Nanobody mutations against an M48 family peptidase

Target, an M48 family peptidase from the TACK group (possibly a single domain): MKEIRAVLDELKKELGMERRIRVELREMKVKAASVSIKKGVIRLNRYIVSNSEEKCIRYLILHELAHLKLGSTIHGDEFYKVIYSVMDRNDVEDAERRIVKSLMKLNGLSPF

Starting nanobody: EVQLVESGGGLVQAGGSLRLSCVASGITISDSLLAWYRQPPGNERDWVATIFNRSTYYADSVKGRFTVSRDNAKNTLYLQMNSLEPEDTATYYCWDLYEQIWGQGTLVTVSS

Co-folded model of the target and the binder:
């Protein structure tokens, strides 16, 4: 949790966000993370966090922060513009690939 | 009733092309993790391709020849297969993470 809080605070600063945001670890099966825009709560998949490198965790937090910043869960051009303003495209692609592998493994499928 | 139904399989000569479709009913496939797998005759099911958000991932054996895509308006996942080889002969299945369901499969036979 201390490492997750530190990453969150760093990303908030990079995005110019001052809103109070809580982060919770949850048991999830089919999602890597989720967000309540109204409540300002980011939820991270406990399995994914426990089995992922820092870059993947950073991407998950950034992904949900982008939704909070934009006030939308839509993955349109503005969403990706926010993501790429903070993380390099290659790092985003690598992080997403690793998260997809973890979700498939969590659900009993051979990862690629 | 929640279903995935694959279609578009058939017999094709080496070097040919096919487009497979996976039509979802009873669910909405937008923003889900969706995948194509294939099972060659007498072999285990192998991963082919995955689409998640705007990102696509491919097995090395199909990279550059196959393209996975999604049409949210038609609630349909596609696999465009070009430059087909006899080794691509298999029953092709689509899979949806959110509902954790498989389609029934569509047979692709590539003759030399």
């Amino acid at each position: 949790m201390k490492e997750i809080r530190a990453v969150l605070d760093e990303l908030k600063k990079e995005l110019g966000m001052e809103r109070r945001i809580r982060v919770e670890l949850r048991e999830m099966k089919v999602k890597a993370a989720s967000v309540s825009i109204k409540k300002g709560v980011i939820r991270l998949n406990r399995y994914i966090v426990s089995n992922s490198e820092e870059k993947c965790i950073r991407y998950l937090i950034l992904h949900e922060l982008a939704h909070l910043k934009l006030g939308s869960t839509i993955h349109g051009d503005e969403f990706y513009k926010v993501i790429y303003s903070v993380m390099d495209r290659n790092d985003v692609e690598d992080a997403e690939r690793r998260i997809v592998k973890s979700l498939m493994k969590l659900n009993g499928l051979s990862p690629f | 009733e929640v279903q995935l139904v694959e279609s578009g399989g058939g017999l094709v000569q080496a070097g040919g092309s096919l487009r497979l479709s996976c039509v979802a009913s009873g669910i909405t496939i937008s923003d889900s993790l969706l995948a194509w797998y294939r099972q060659p005759p007498g072999n285990e099911r192998d991963w082919v391709a995955t689409i998640f958000n705007r990102s696509t991932y491919y097995a090395d054996s199909v990279k550059g020849r196959f393209t996975v895509s999604r049409d949210n308006a038609k609630n349909t996942l596609y696999l465009q297969m070009n430059s087909l080889e006899p080794e691509d002969t298999a029953t092709y299945y689509c899979w949806d993470l959110y509902e954790q369901i498989w389609g029934q499969g569509t047979l692709v036979t590539v003759s030399s």

The site combined a helical, largely nonpolar patch (V100, L103, M104), neighbouring loop residues (V30, K31, L109, F112) and a polar region (H63, H75, D77, Y80, E96). Initially, the binder's CDR2 lay against the polar region, CDR3 reached V30 and L103, and framework aromatics covered L109 and F112. Numbering is sequential along each chain, not an antibody scheme. All structures and binding effects here were computed, and however reasonable they look, none was measured. Each step mutated the working design, the best one so far.

1. Y98K replaced a binder CDR3 tyrosine that rested against target V30 and K31. Predicted affinity was essentially unchanged, and the starting sequence remained the working design. The lysine only grazed V30, but binder W47 and Y57 picked up contacts with target M104 and V100, possibly offsetting the loss.

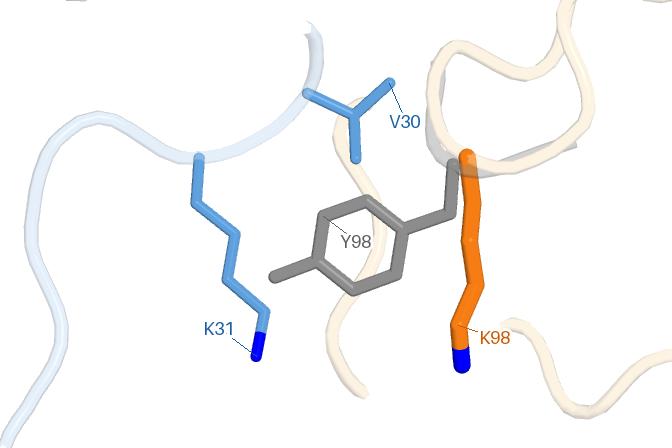
Y98K beside target V30 and K31, with the old side chain gray, the new one orange and target residues blue. The close-ups each come from a single predicted structure, whose polar contacts are dashed; some don't hold up in repeat predictions, and the text doesn't count them.

2. D31N and N53E were made together. Binder D31 in CDR1 had no consistent contact, while N53 in CDR2 lay against target H75. The pair left predicted affinity about level and was not kept. N31 brushed H75, and E53 hydrogen-bonded to target H63, H75 and Y80. However, E53 sat near the similarly charged target E96, and binder Y57 lost its hydrogen bond to that residue, so gains and costs may have cancelled.

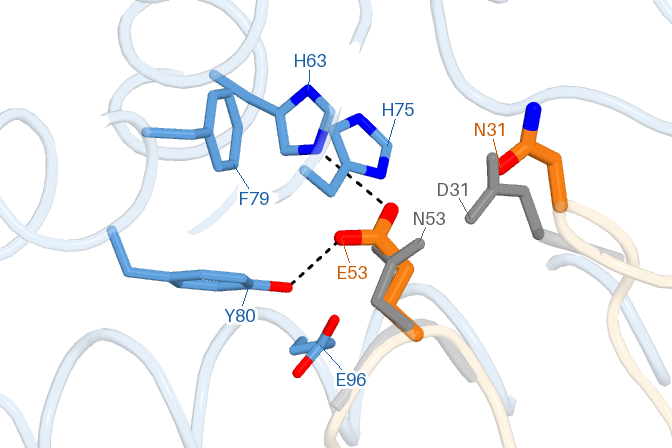
D31N and N53E with target H63, H75, Y80 and E96.

3. F52R and S55N changed two CDR2 residues: F52 packed against target E96 and V100, and S55 hydrogen-bonded to E96. Predicted affinity increased, and this became the working design. R52 kept the V100 contact and N55 the hydrogen bond. Binder L33 gained target M104, while Y57 traded its E96 bond for packing on V100. A positive charge near E96 plausibly helped, but neither mutation was tested alone.

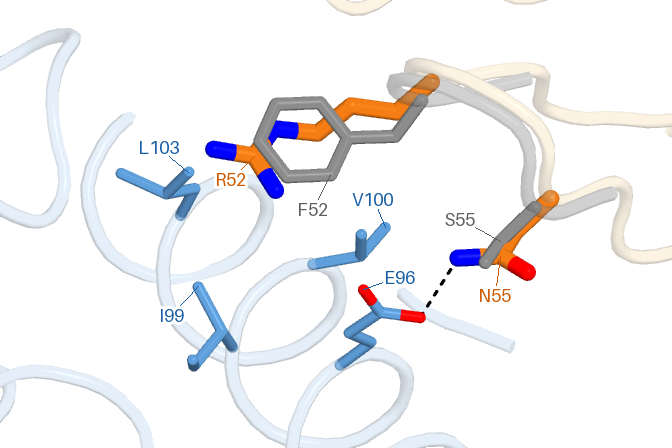
F52R and S55N near target E96, V100 and L103.

4. L97E substituted the binder's CDR3 leucine, which nestled among target V30, L103 and N107. The result was a decrease in predicted affinity, so leucine stayed. E97 retained only V30, and binder Q100 lost its own contact there. A carboxylate was probably a poor match for this mostly nonpolar spot.

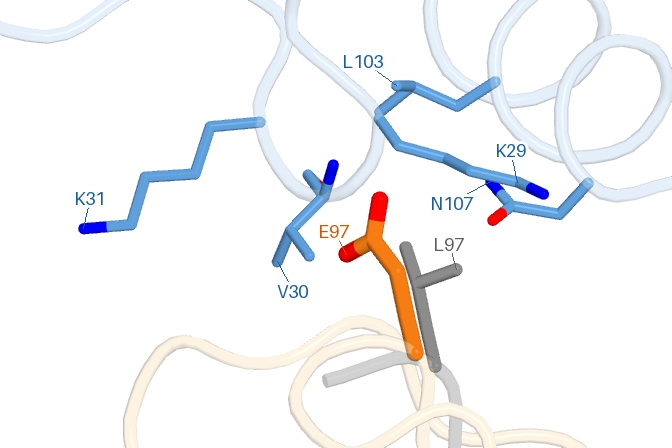
L97E among target V30, L103 and N107.

5. N55D and Y57K were combined in CDR2. Binder N55 had hydrogen-bonded to target E96, and Y57 had covered R97, V100 and F112. Predicted affinity fell sharply, and both were discarded. No reliable binding pose emerged. Each mutation could have put like charges together, D55 near E96 and K57 near R97, though their effects were not separable here.

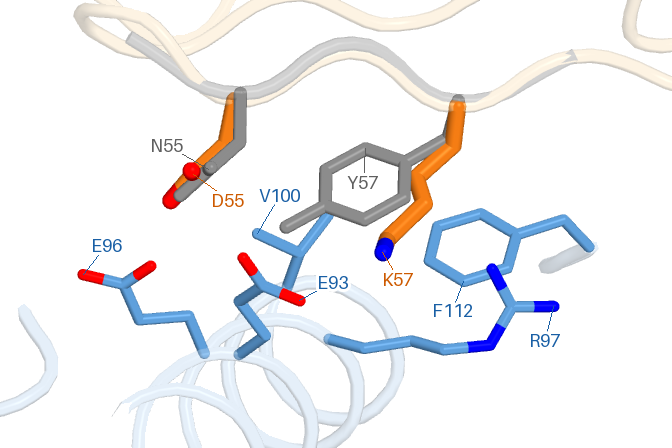
N55D and Y57K overlaid on the earlier design's pose, with target E96, R97, V100 and F112.

6. D31L altered a binder CDR1 aspartate that by now lightly touched target H75. Predicted affinity decreased, and D31 was retained. The leucine found no stable partner. This edge of the site may prefer a polar residue, but so faint a contact explained little.

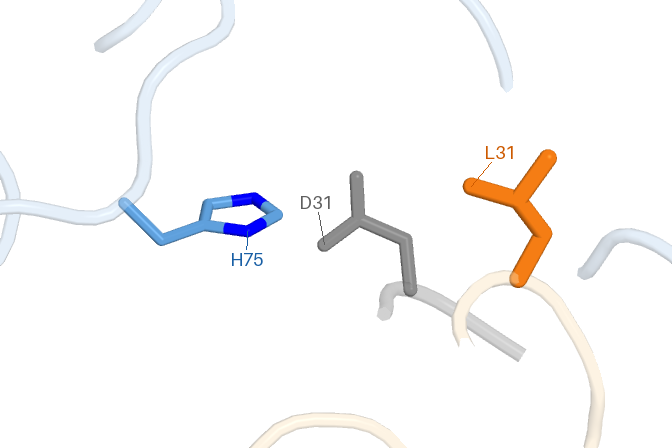
D31L next to target H75.

7. L97F put an aromatic ring where the binder's leucine met target V30, L103 and N107. A large drop in predicted affinity ruled it out. The complex could not be modelled with confidence, perhaps because the rigid ring was too bulky for that space.

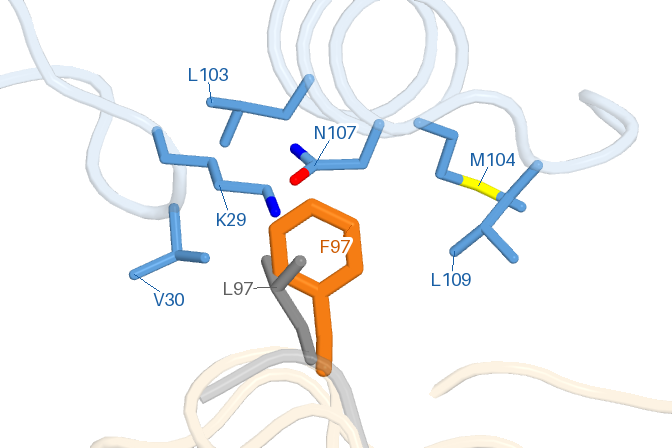
L97F with target V30, L103, M104 and N107.

8. R54Y was paired with L97F. Binder R54 in CDR2 had formed a salt bridge with target D77 and leaned on Y80, while L97 contacted V30, L103 and N107. Predicted affinity decreased steeply, leaving the working design as it was. The pose was again uncertain. Since L97F alone had done as much, the step said little about tyrosine at 54.

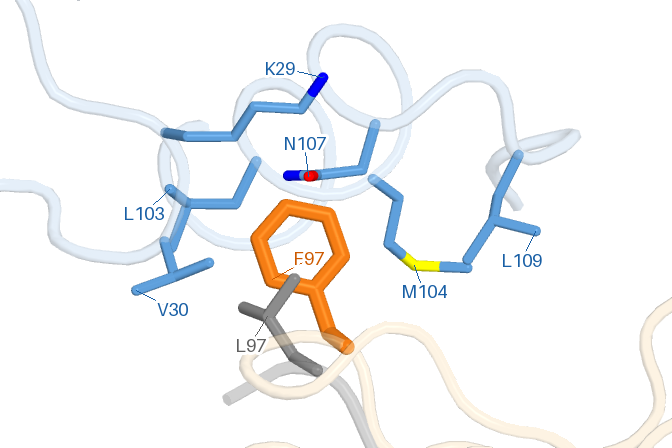
L97F overlaid on the earlier design's pose, near target V30, L103 and N107.

9. N55L and L97Y replaced the binder's hydrogen-bond partner for target E96 and its leucine against V30, L103 and N107. The pair was dropped after a large decrease in predicted affinity. No dependable pose was found. Leucine cannot hydrogen-bond through its side chain, and tyrosine is bulkier than phenylalanine, so either could have been responsible.

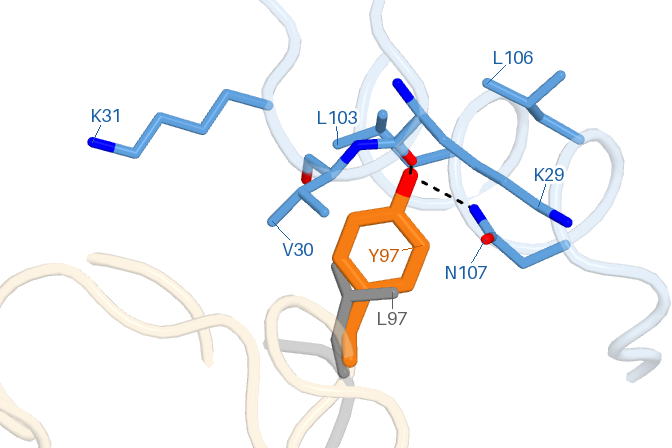
L97Y beside target V30, L103 and N107.

10. L33Y and Q100Y introduced two tyrosines. Binder L33 in CDR1 had packed against target V100 and M104, while Q100 in CDR3 touched V30 and hydrogen-bonded to N107. Predicted affinity was far lower, and neither was carried forward. With no trustworthy pose to inspect, crowding at one or both positions remained only a guess.

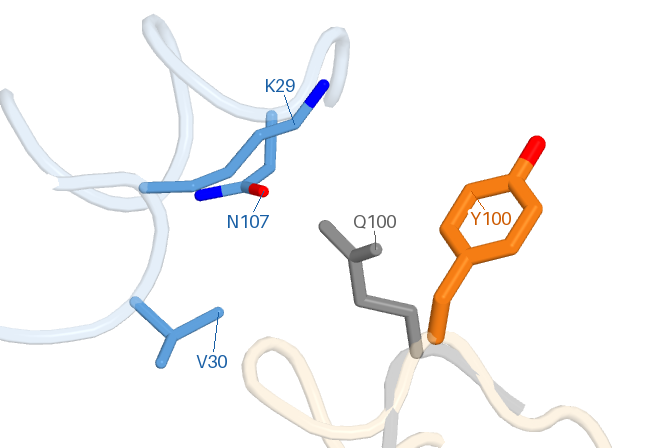
Q100Y overlaid on the earlier design's pose, with target K29, V30 and N107.

11. N55D, alone this time, changed the binder amide that hydrogen-bonded to target E96. Predicted affinity decreased greatly, so N55 stayed. The bond was gone, and the aspartate sat close to the negative E96. Repulsion was the likely cause, and this mutation could by itself account for step 5.

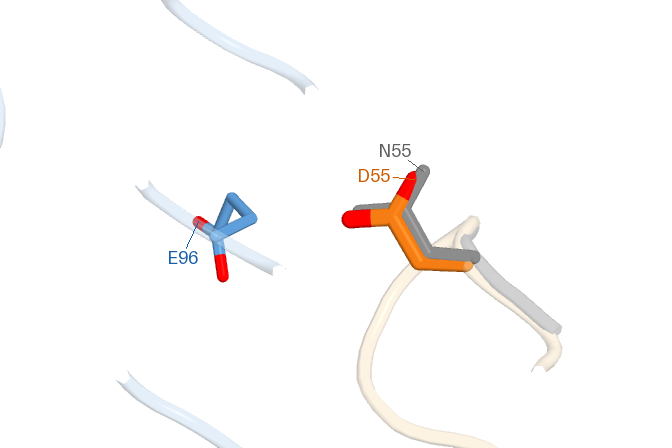
N55D facing target E96.

12. R54L replaced the binder arginine that paired with target D77 and lay against Y80. Here too predicted affinity dropped heavily, and the arginine was kept. Leucine had no contact with D77 and scarcely reached Y80, suggesting that both the charge and the length of arginine mattered.

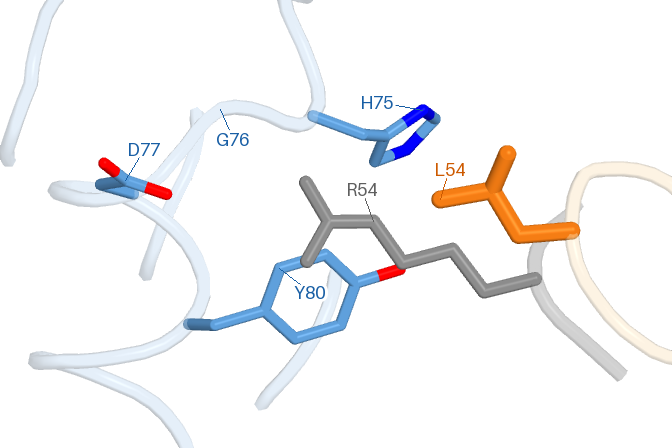
R54L near target D77 and Y80.

13. N55T exchanged the binder's hydrogen-bond partner for target E96 for a shorter, branched residue. It decreased predicted affinity and was set aside. Threonine still bonded to E96, but binder L33 lost target M104. The hydrogen bond alone was apparently not enough, and branching may have shifted how the loops sat.

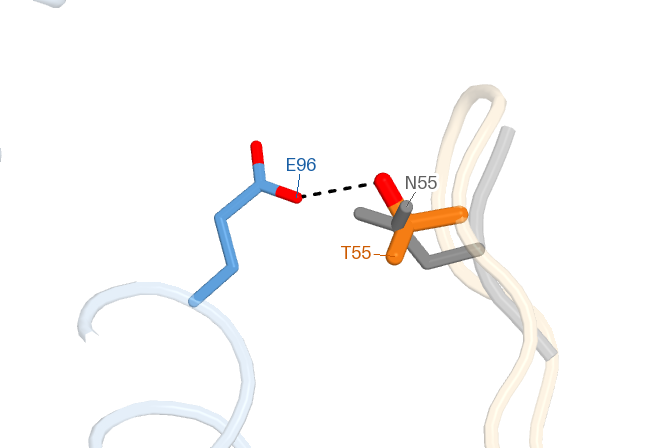
N55T beside target E96.

14. L97M placed a flexible, unbranched chain where binder L97 met target V30, L103 and N107. Predicted affinity went down, and leucine remained. Methionine held V30 and L103 but missed N107, and a new hydrogen bond from binder Q100 to target K29 did not compensate. With the earlier variants, this suggested that leucine's shape mattered as well as its hydrophobicity.

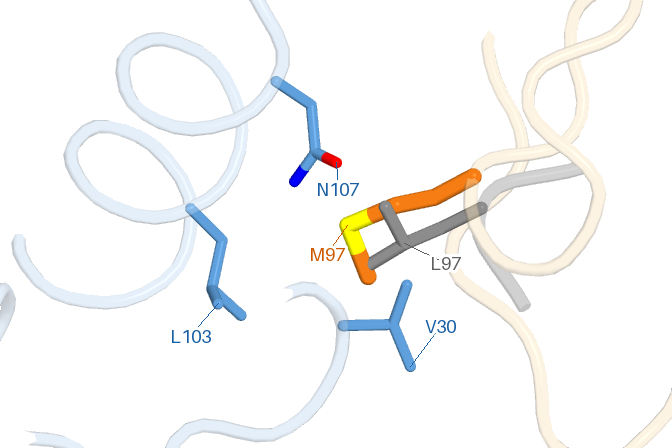
L97M among target V30, L103 and N107.

15. N53E was made alone, at a binder residue that now only skimmed target H75 and Y80. Predicted affinity increased, and the mutation joined the working design. E53 hydrogen-bonded to H63 and Y80 and packed against both H63 and H75, while binder Y57 gained a bond to the backbone of target R97. Target E96 was still close. Unlike in step 2, binder R52 was present and may have tempered the repulsion, although the absence of D31N could also have mattered.

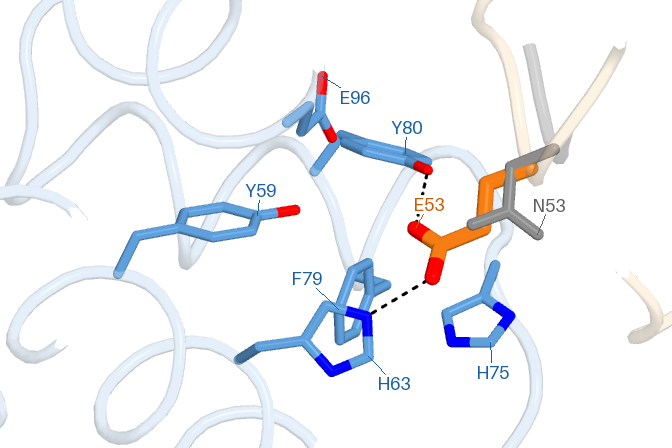
N53E with target H63, H75, Y80 and E96.

16. Y98W enlarged the binder's CDR3 ring lying against target V30 and K31. An increase in predicted affinity made this the new working design. Tryptophan preserved both contacts and added a hydrogen bond to the V30 backbone. That bond, presumably from the indole NH, and the broader ring probably explained the gain.

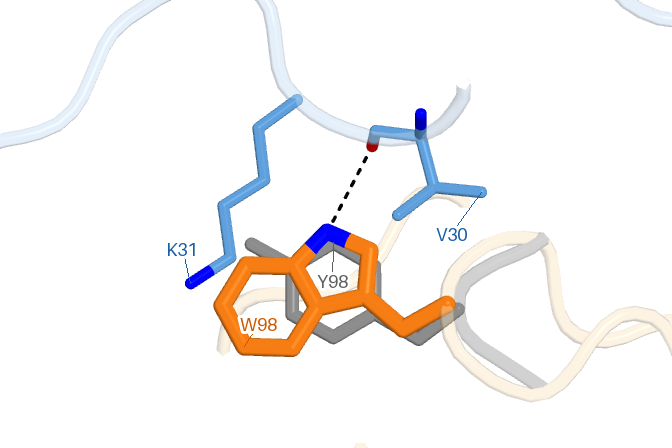
Y98W against target V30 and K31.

17. R52K changed a binder arginine that by this stage formed a salt bridge with target E96 and packed against V100 and L103. Predicted affinity decreased markedly, and R52 was retained. Lysine kept only V100, while binder L33 lost target L103 and E53 lost its packing on H63. Positive charge alone seemed insufficient without arginine's reach and flat guanidinium group.

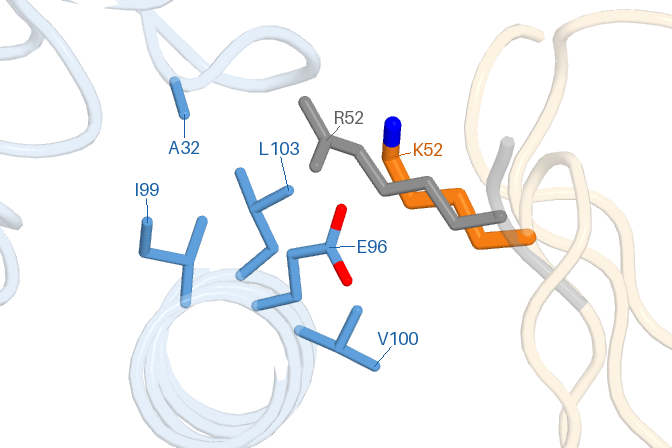
R52K near target E96, V100 and L103.

The best design was that of step 16, carrying F52R, N53E, S55N and Y98W. Its interface was modelled with confidence, and its predicted affinity was far above that of the start.

Final nanobody: EVQLVESGGGLVQAGGSLRLSCVASGITISDSLLAWYRQPPGNERDWVATIRERNTYYADSVKGRFTVSRDNAKNTLYLQMNSLEPEDTATYYCWDLWEQIWGQGTLVTVSS

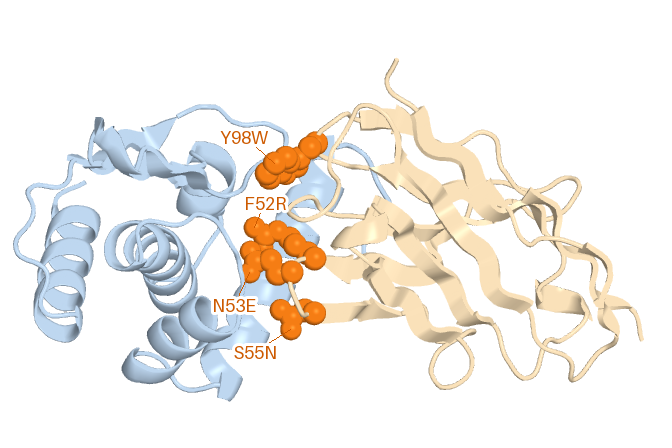
The final complex, with the target pale blue, the binder pale orange and side chains that differ from the start as orange spheres.

For this target, the predictions favored arginines at binder positions 52 and 54, paired with target E96 and D77, and alongside them a glutamate at 53 reaching H63, H75 and Y80. Position 55 did best as a neutral asparagine, although its bond to E96 was not evident in the final model. In CDR3, they favored leucine at 97 against V30, L103 and N107, and tryptophan at 98 for packing and a backbone hydrogen bond. Binder L33, Y37, W47, Y57, W95 and W102 covered the nonpolar surface from target V100 to F112, and Q100 bonded to N107, though none was mutated alone. The predictions argued against aspartate or threonine at 55, lysine at 52, leucine at 31 or 54, and aromatic, acidic or methionine side chains at 97.